Antibody variants against a quercetin dioxygenase-like cupin

An arginine on a target loop stood out at this site, met by both chains of the starting antibody Fv. The target was a quercetin dioxygenase-like cupin family protein from Streptosporangiaceae. None of these binders was made or assayed; all structures and binding effects were computed.

Target sequence: MRRSTLAEHGDGISLPGYRVESGGVSTLPPGQISHNRGPHTHPDPEIFLILSGTGRIHLDGEVSGFAAGDVLIVEAGEDHHLEAVTEVVTTWLHLEPAP

Starting Fv: VH: QVQLVQSGAEVKKPGASVKVSCKASGYTFTRYNINWMRQAPGQGLEWMGWIRVLKGTPTYADKFQGRVTFTLDTSISTAYMELSRLRSDDTAVYYCAREGYSRGSTYYLDIWGQGTLVTVSS VL: DVVMTQSPLSLPVTLGQPASISCRSSQSLLNYKGANDLHWYLQKPGQSPQLLIYEASNRASGVPDRFSGSGSGTDFTLKISRVEAEDVGVYYCMQSFSSPYTFGQGTKLEIK

Predicted structure:
């Protein structure tokens, strides 16, 4: 996982070799987990822009906190899920290989 | 062009093991996970588990924990399922399938192998 | 485990008539991105299953538009607007919301 803050990306966010394919905004109530099937992986990276709230990201068995203003870049094949501590509002951007 | 080709039918005695291969072609093997299912004669589909191809880490359904092993040989784009201590009720067609995903973060089995009949008889 | 219940289990249909198959889950399959982790497969006689519908309502590539899926949460429906001879087989719903993945019992569609 790559991690930064929105404040660090005044010139924009990029991931070499990828472009945004799709995205959306989701709200997780306090205590909600983003995925329930156990390991959650996909072949292309995903970017989470945390708009509000606090929570934890579980990544390949490691746990770290997140808060509003955080940028979380999940790399291809990483096992991940989000856990809301407060209500969390996040964008999610699915990437695809760039031409 | 995207396909999974499985090894041929097997006849085994109770107590033996079987190893079924699943060779992928037409896509980048490490980018997609492989699931294993079985189907007893005249019965429905049963999920056995899956393997994360990038990391080589398996997840097994509880029913098969301790009897099934998923492995990979990424140099030949091949997944393997080995089932040990076979019983007559393990007679089934065994399938591998590639795990697709969508922008809505759903997982579905988009490409299936042709199936491998394993017959367990005394 | 999430229990998937299909009805009917046997579905004899006259060629050219519509068909409808129900799938019910023991818990909601709606994930946090607003998609349903419910998929439909067709197993034609002597073949492996093939993906028909993903995310409750999206047709897989090459699937004719006479097939449609609908529903959300716990209740899902597969419809065939006009049944053709090639539609014979067993239809399965599957959930991928939680481990283990589970299938419905199957609905055998036959031409009468």
């Amino acid at each position: 996982m790559r991690r930064s803050t929105l404040a660090e990306h005044g010139d924009g966010i990029s991931l070499p070799g990828y472009r945004v394919e799709s995205g959306g905004v989701s709200t997780l109530p306090p205590g909600q987990i983003s995925h329930n099937r156990g390991p959650h992986t996909h072949p292309d990276p995903e970017i989470f822009l945390i708009l509000s709230g606090t929570g934890r990201i579980h990544l390949d068995g490691e746990v770290s906190g997140f808060a509003a203003g955080d940028v979380l870049i999940v790399e291809a094949g990483e096992d991940h899920h989000l856990e809301a501590v407060t209500e969390v509002v996040t964008t999610w951007l699915h990437l695809e290989p760039a031409p | 062009q995207v396909q999974l080709v499985q090894s041929g039918a097997e006849v085994k005695k109770p107590g033996a093991s079987v190893k079924v291969s699943c060779k992928a072609s037409g896509y980048t093997f490490t980018r997609y996970n492989i699931n294993w299912m079985r189907q007893a004669p005249g019965q429905g589909l049963e999920w056995m588990g899956w393997i994360r191809v990038l990391k080589g880490t398996p997840t097994y359904a509880d029913k098969f924990q301790g009897r099934v092993t998923f492995t990979l040989d990424t140099s030949i784009s091949t997944a393997y399922m080995e089932l040990s201590r076979l019983r007559s009720d393990d007679t089934a067609v065994y399938y591998c399938a590639r795990e697709g995903y969508s922008r809505g973060s759903t997982y579905y089995l988009d490409i299936w192998g042709q199936g491998t009949l394993v017959t367990v008889s005394s | 485990d999430v229990v998937m219940t299909q009805s009917p289990l046997s579905l004899p249909v006259t060629l050219g008539q519509p068909a409808s198959i129900s799938c019910r889950s023991s818990q909601s399959l709606l994930n946090y991105k607003g998609a349903n982790d419910l998929h439909w497969y067709l197993q034609k006689p002597g073949q492996s299953p093939q993906l028909l519908i993903y995310e409750a309502s999206n047709r897989a590539s090459g699937v004719p538009d006479r097939f449609s899926g609908s529903g959300s949460g716990t209740d899902f429906t597969l419809k065939i607007s006009r049944v053709e001879a090639e539609d014979v087989g067993v239809y399965y719903c599957m959930q991928s919301f939680s481990s283990p993945y589970t299938f419905g019992q199957g609905t055998k569609l036959e031409i009468k």

Binder residues carry H: (heavy) or L: (light) and are numbered sequentially along each chain; unprefixed residues are the target's. At the start, that arginine, R37, formed a salt bridge with H:E99 and lay against H:W50, H:Y107 and L:Y101. Each variant was ranked against the parent sequence, the best design up to that point.

1. All told, the H:Y32F+H:N33Y variant was predicted to bind the target more weakly. In CDR-H1, H:Y32 had made no lasting contact, while H:N33 had hydrogen-bonded to T41. The variant could not be placed reliably on the target, so its contacts offered no explanation. The starting design remained the parent sequence.

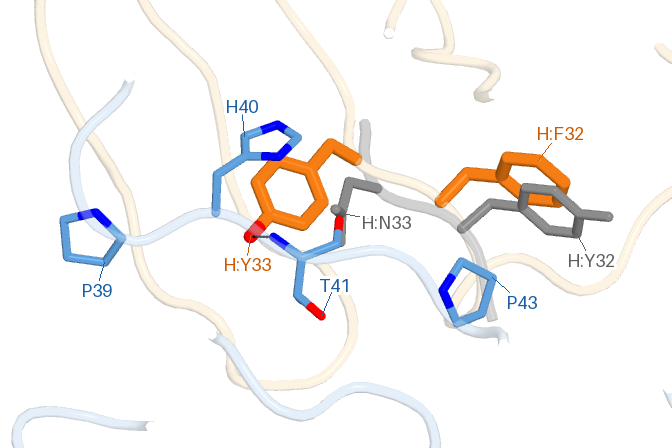
H:Y32F+H:N33Y near P39, H40, T41 and P43, with old side chains in gray, new ones in orange and target residues in blue. Throughout, dashed lines are the polar contacts of just the one model drawn; the discussion ignores those that don't recur across predictions.

2. Once H:R52I was in the sequence, predicted affinity was higher. The CDR-H2 arginine had lain against T41 and D79, paired with D60 and hydrogen-bonded to the G77 backbone. Isoleucine only grazed P39 and T41, and H:N33 lost its bond to T41, but H:K55 took over the bond to G77. A shorter side chain may have made room for that lysine. The swap was carried forward.

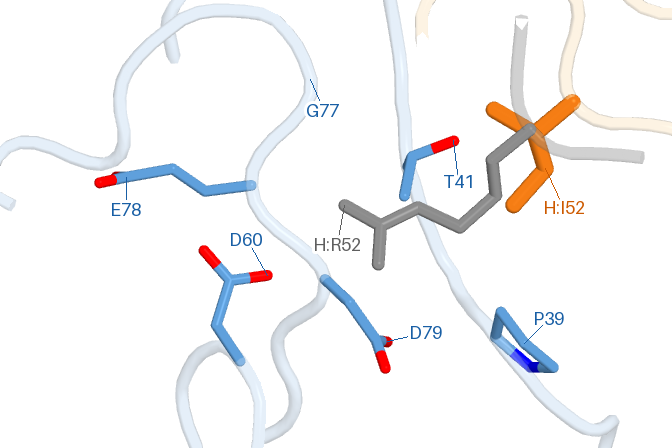
H:R52I with target residues P39, T41, D60, G77 and D79.

3. With the binder carrying H:R103P+H:G104H+L:Y32W, its computed affinity rose. In CDR-H3, proline traded arginine's E21 salt bridge and S22 contact for packing against H94, and histidine reached W92 where glycine had held nothing. The CDR-L1 tryptophan kept tyrosine's contacts with S26, L28 and S34, added F48, L82 and T90, and hydrogen-bonded to the S34 backbone. Covering that largely nonpolar patch plausibly helped, though no swap was isolated. All three were kept.

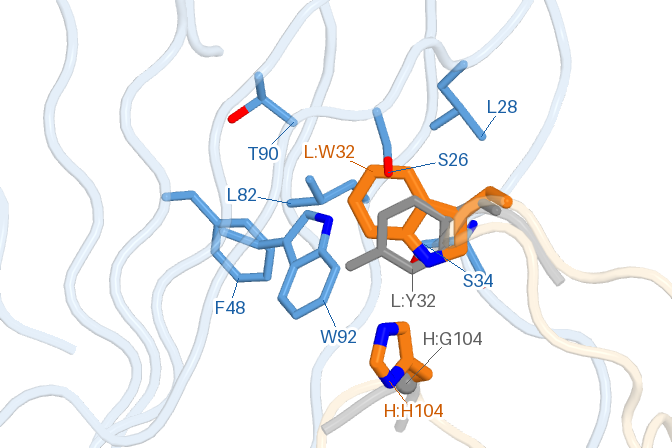
L:Y32W and H:G104H with target residues S26, L28, S34, F48, L82, T90 and W92.

4. In the H:P103Y+L:W32H variant, the binder's modelled hold on the target was far weaker. The swaps removed the proline against H94 and the tryptophan spanning L28, F48 and L82, and no trustworthy binding geometry emerged. A smaller, more polar histidine might cover that patch poorly, but either swap could have been responsible. Neither was kept.

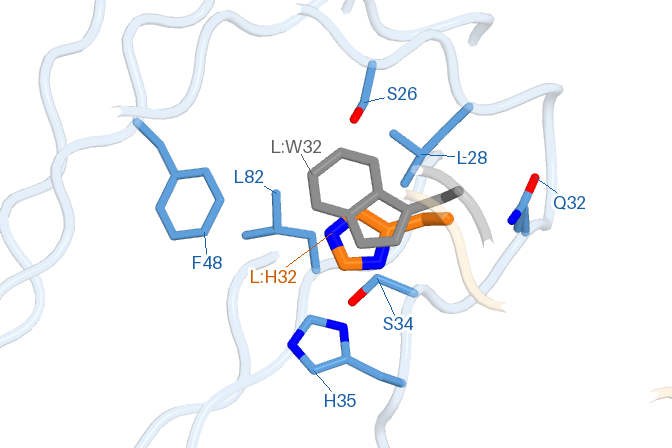
L:W32H with target residues S26, L28, S34, F48 and L82.

5. With H:L54K made, predicted recognition of the target continued essentially unaltered. The CDR-H2 leucine had only brushed G77, and lysine did little more, skimming A76 and G77. The position seemed too peripheral for the added charge to matter, and the parent sequence kept leucine.

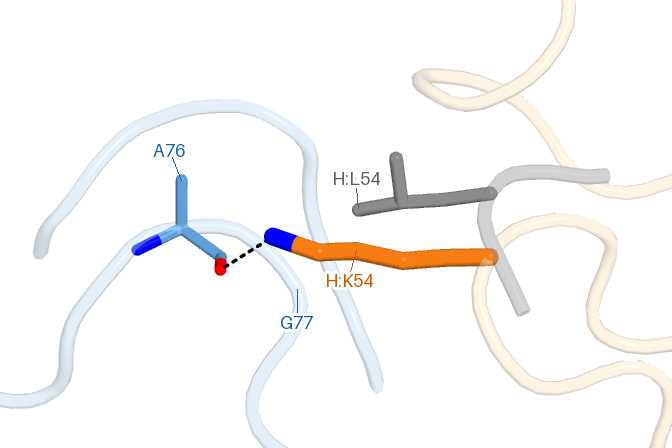
H:L54K beside target residues A76 and G77.

6. As I read the prediction, H:Y107F was a loss for binding. Both CDR-H3 rings rested against R37 and H40, but phenylalanine lacked the hydroxyl for tyrosine's hydrogen bond to H40. A backbone bond gained between L:F97 and R37 did not compensate. The hydroxyl therefore appeared useful on this polar loop, and tyrosine stayed.

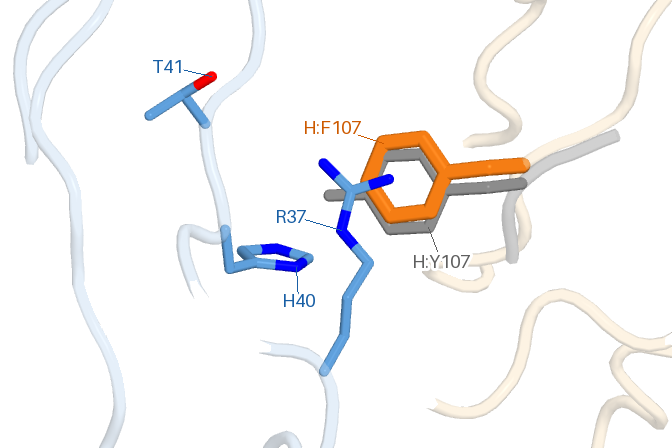
H:Y107F with target residues R37, H40 and T41.

7. All told, the H:S105A variant was computed to bind more weakly. The CDR-H3 serine had made glancing contact with H40, and alanine made equally faint contact with H35. These contacts hardly explained the loss, although a polar group may be preferred among the target's histidines. The swap was dropped.

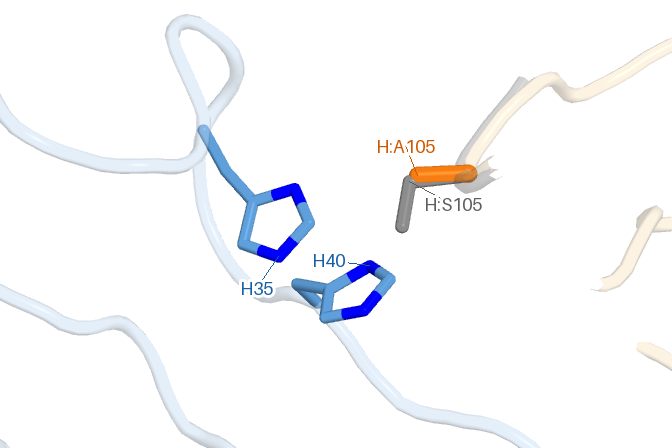
H:S105A beside target residues H35 and H40.

8. Once H:N33Y alone was in the sequence, expected affinity was lower. Asparagine by now only brushed R37 and T41, whereas tyrosine lay against H40 and hydrogen-bonded to the T41 backbone. Around it, H:Y101 left H40 for P43 and D44, H:W50 lost P39, and L:Y101 stopped packing against R37. The bulky ring probably cost its neighbours more than it contributed, which would also fit variant 1. Asparagine was retained.

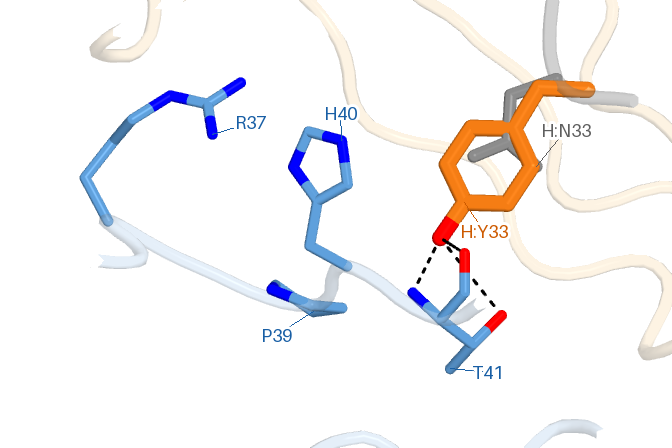
H:N33Y with target residues R37, P39, H40 and T41.

9. With the binder carrying H:I52G, its predicted affinity fell. Isoleucine's light contact with P39 and T41 disappeared, and glycine supplied nothing in its place. Since isoleucine had also outranked arginine, a medium-sized nonpolar side chain seemed to suit this spot, perhaps by steadying CDR-H2 without crowding it. Isoleucine stayed.

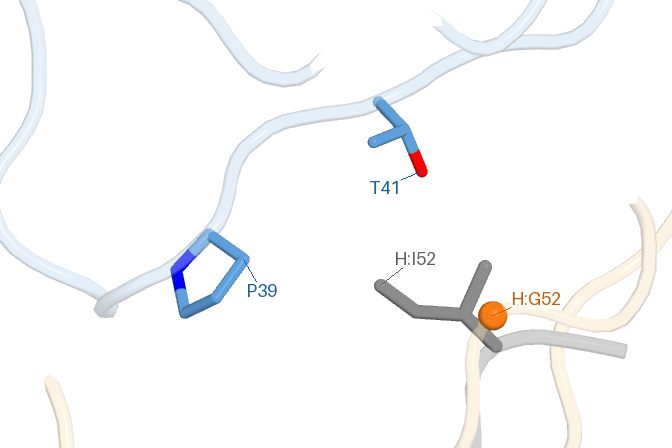
H:I52G beside target residues P39 and T41.

10. In the H:P103N variant, the binder's computed hold on the target was weaker. Asparagine preserved the contact with H94 and added a hydrogen bond to S22, so the contacts did not account for the result. Proline restricts the backbone and may have held CDR-H3 in a favorable shape. It remained in the parent sequence.

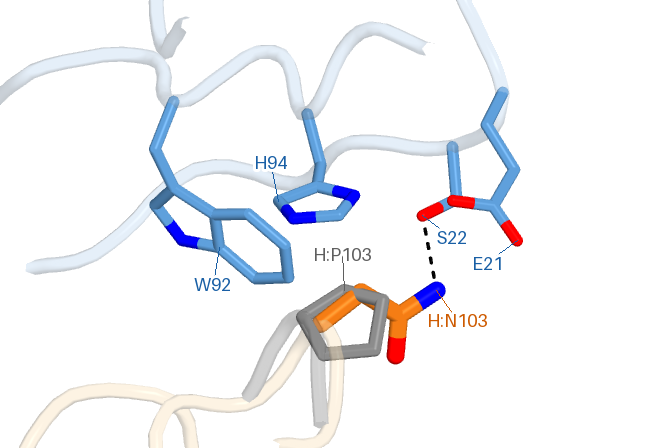
H:P103N with target residues E21, S22, W92 and H94.

11. With L:S98E made, modelled recognition of the target stayed about the same. Serine and glutamate both leaned on N36 from CDR-L3, and the new carboxylate formed no salt bridge with nearby R37. The charge appeared to be tolerated but unused, and the swap was not carried forward.

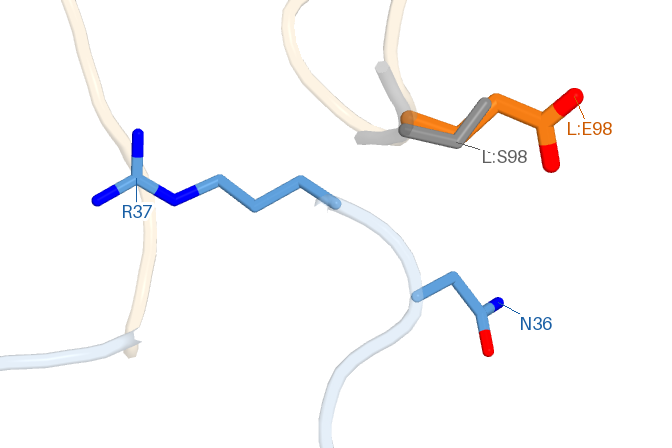
L:S98E beside target residues N36 and R37.

12. The way I saw it, H:S105L was a large predicted loss for binding. Leucine pressed against H35, where serine had merely skimmed H40. Taken with the milder loss for alanine, this suggested that the histidine-rich surroundings disfavored nonpolar side chains, especially bulky ones. The parent sequence was unchanged.

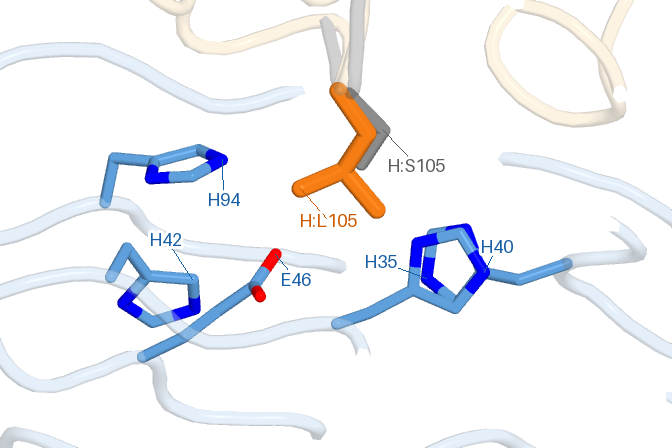
H:S105L with target residues H35, H40, H42, E46 and H94.

13. All told, the H:H104R+L:K33I variant was predicted to bind far more weakly. Arginine gave up histidine's packing against W92 and found no stable partner. In CDR-L1, isoleucine still touched W92 but could not replace lysine's salt bridge to E46. Small gains elsewhere, including L:W32 reaching W92, did not offset this. Either loss could have driven the result, and both swaps were dropped.

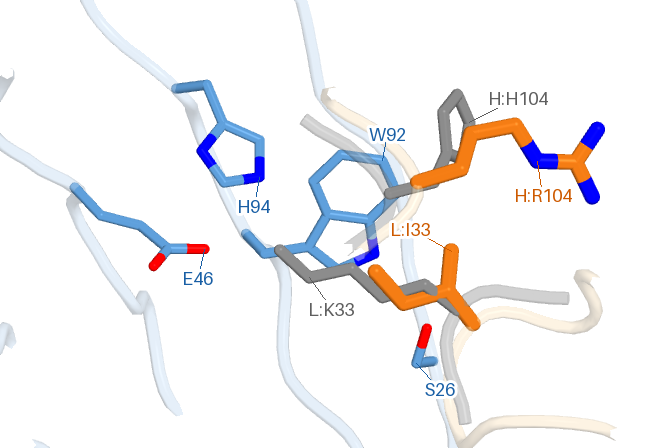
H:H104R+L:K33I with target residues S26, E46, W92 and H94.

14. Once H:H104Y+H:S105D was in the sequence, modelled affinity was higher. Tyrosine kept an aromatic ring against W92. Aspartate went beyond serine's faint contact, settling against H35 and H40 and hydrogen-bonding to H35, while H:Y101 lost its contact with H40. The new polar contact may have outweighed repulsion from nearby E46, though the two swaps were not separated. Both entered the parent sequence.

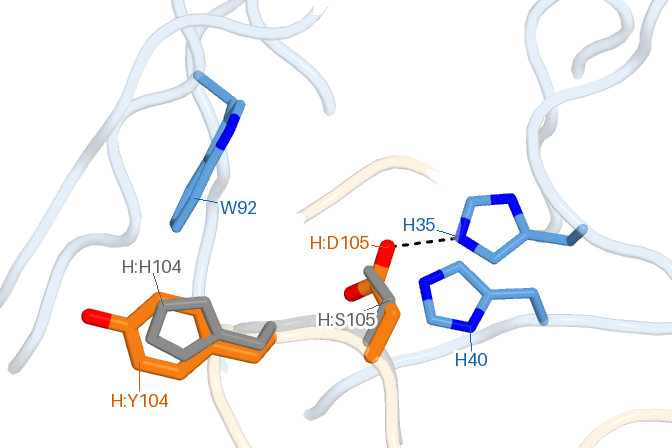
H:H104Y+H:S105D with target residues H35, H40 and W92.

15. With the binder carrying H:W50E+H:P103F+L:F97Q, its expected affinity fell. In CDR-H2, glutamate replaced tryptophan's packing against R37 and P39 with a salt bridge to R37. H:F103 extended beyond H94 to S22 and W92, while L:Q97 only grazed N36 and R37, where phenylalanine had rested on N36. H:Y107 gained a bond to the T41 backbone, and L:W32 lost its bond to S34. With H:E99 already paired to R37, another acid may have been a poor trade for a ring, but no swap could be singled out. None was kept.

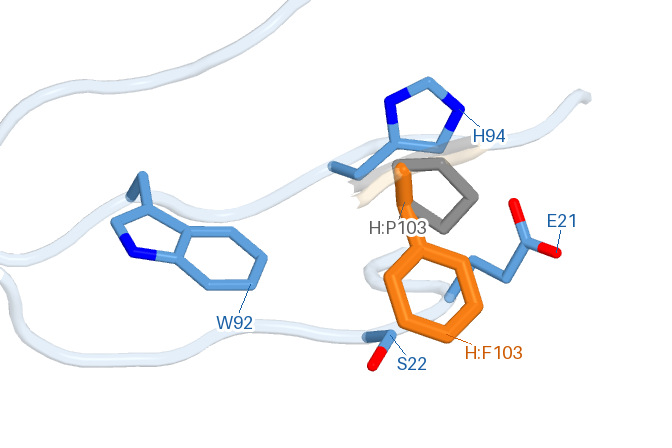
H:P103F with target residues E21, S22, W92 and H94.

Variant 14 ranked highest overall and was predicted to bind far better than the start, from which it differed by H:R52I+H:R103P+H:G104Y+H:S105D+L:Y32W. Its interface was modelled with confidence.

Final Fv: VH: QVQLVQSGAEVKKPGASVKVSCKASGYTFTRYNINWMRQAPGQGLEWMGWIIVLKGTPTYADKFQGRVTFTLDTSISTAYMELSRLRSDDTAVYYCAREGYSPYDTYYLDIWGQGTLVTVSS VL: DVVMTQSPLSLPVTLGQPASISCRSSQSLLNWKGANDLHWYLQKPGQSPQLLIYEASNRASGVPDRFSGSGSGTDFTLKISRVEAEDVGVYYCMQSFSSPYTFGQGTKLEIK

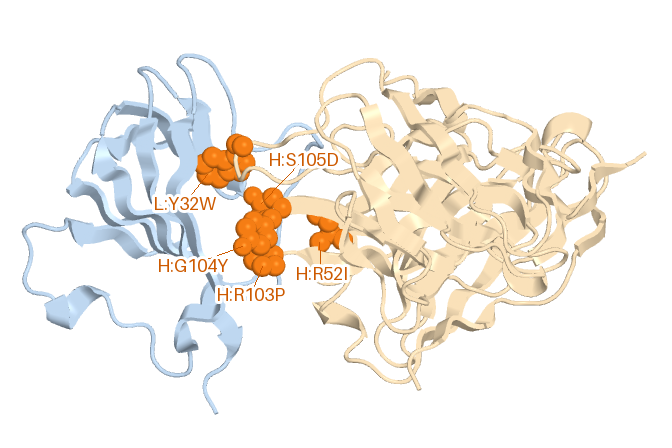
The whole final complex, with the target in pale blue, the binder in pale orange and side chains that differ from the start as orange spheres.

Against the target's strands, the predictions favored a large aromatic at L:32 over L28, F48 and L82, a lysine at L:33 paired with E46, a proline at H:103 against H94, and an aromatic at H:104 against W92. Of these, only the proline was examined by a single swap. Against the loops, they favored a small polar or acidic residue at H:105 beside H35, tyrosine at H:107 bonded to H40, and isoleucine at H:52. The best design also kept R37 surrounded by H:W50, H:E99 and L:Y101, with salt bridges from H:R31 to D44 and from H:K55 to D60.

H:54 and L:98 each tolerated a charged replacement without predicted benefit. The predictions disfavored nonpolar side chains at H:105, a bulky ring at H:33, glycine at H:52 and loss of the H:Y107 hydroxyl, and they strongly disfavored the paired swaps that removed L:W32 or L:K33.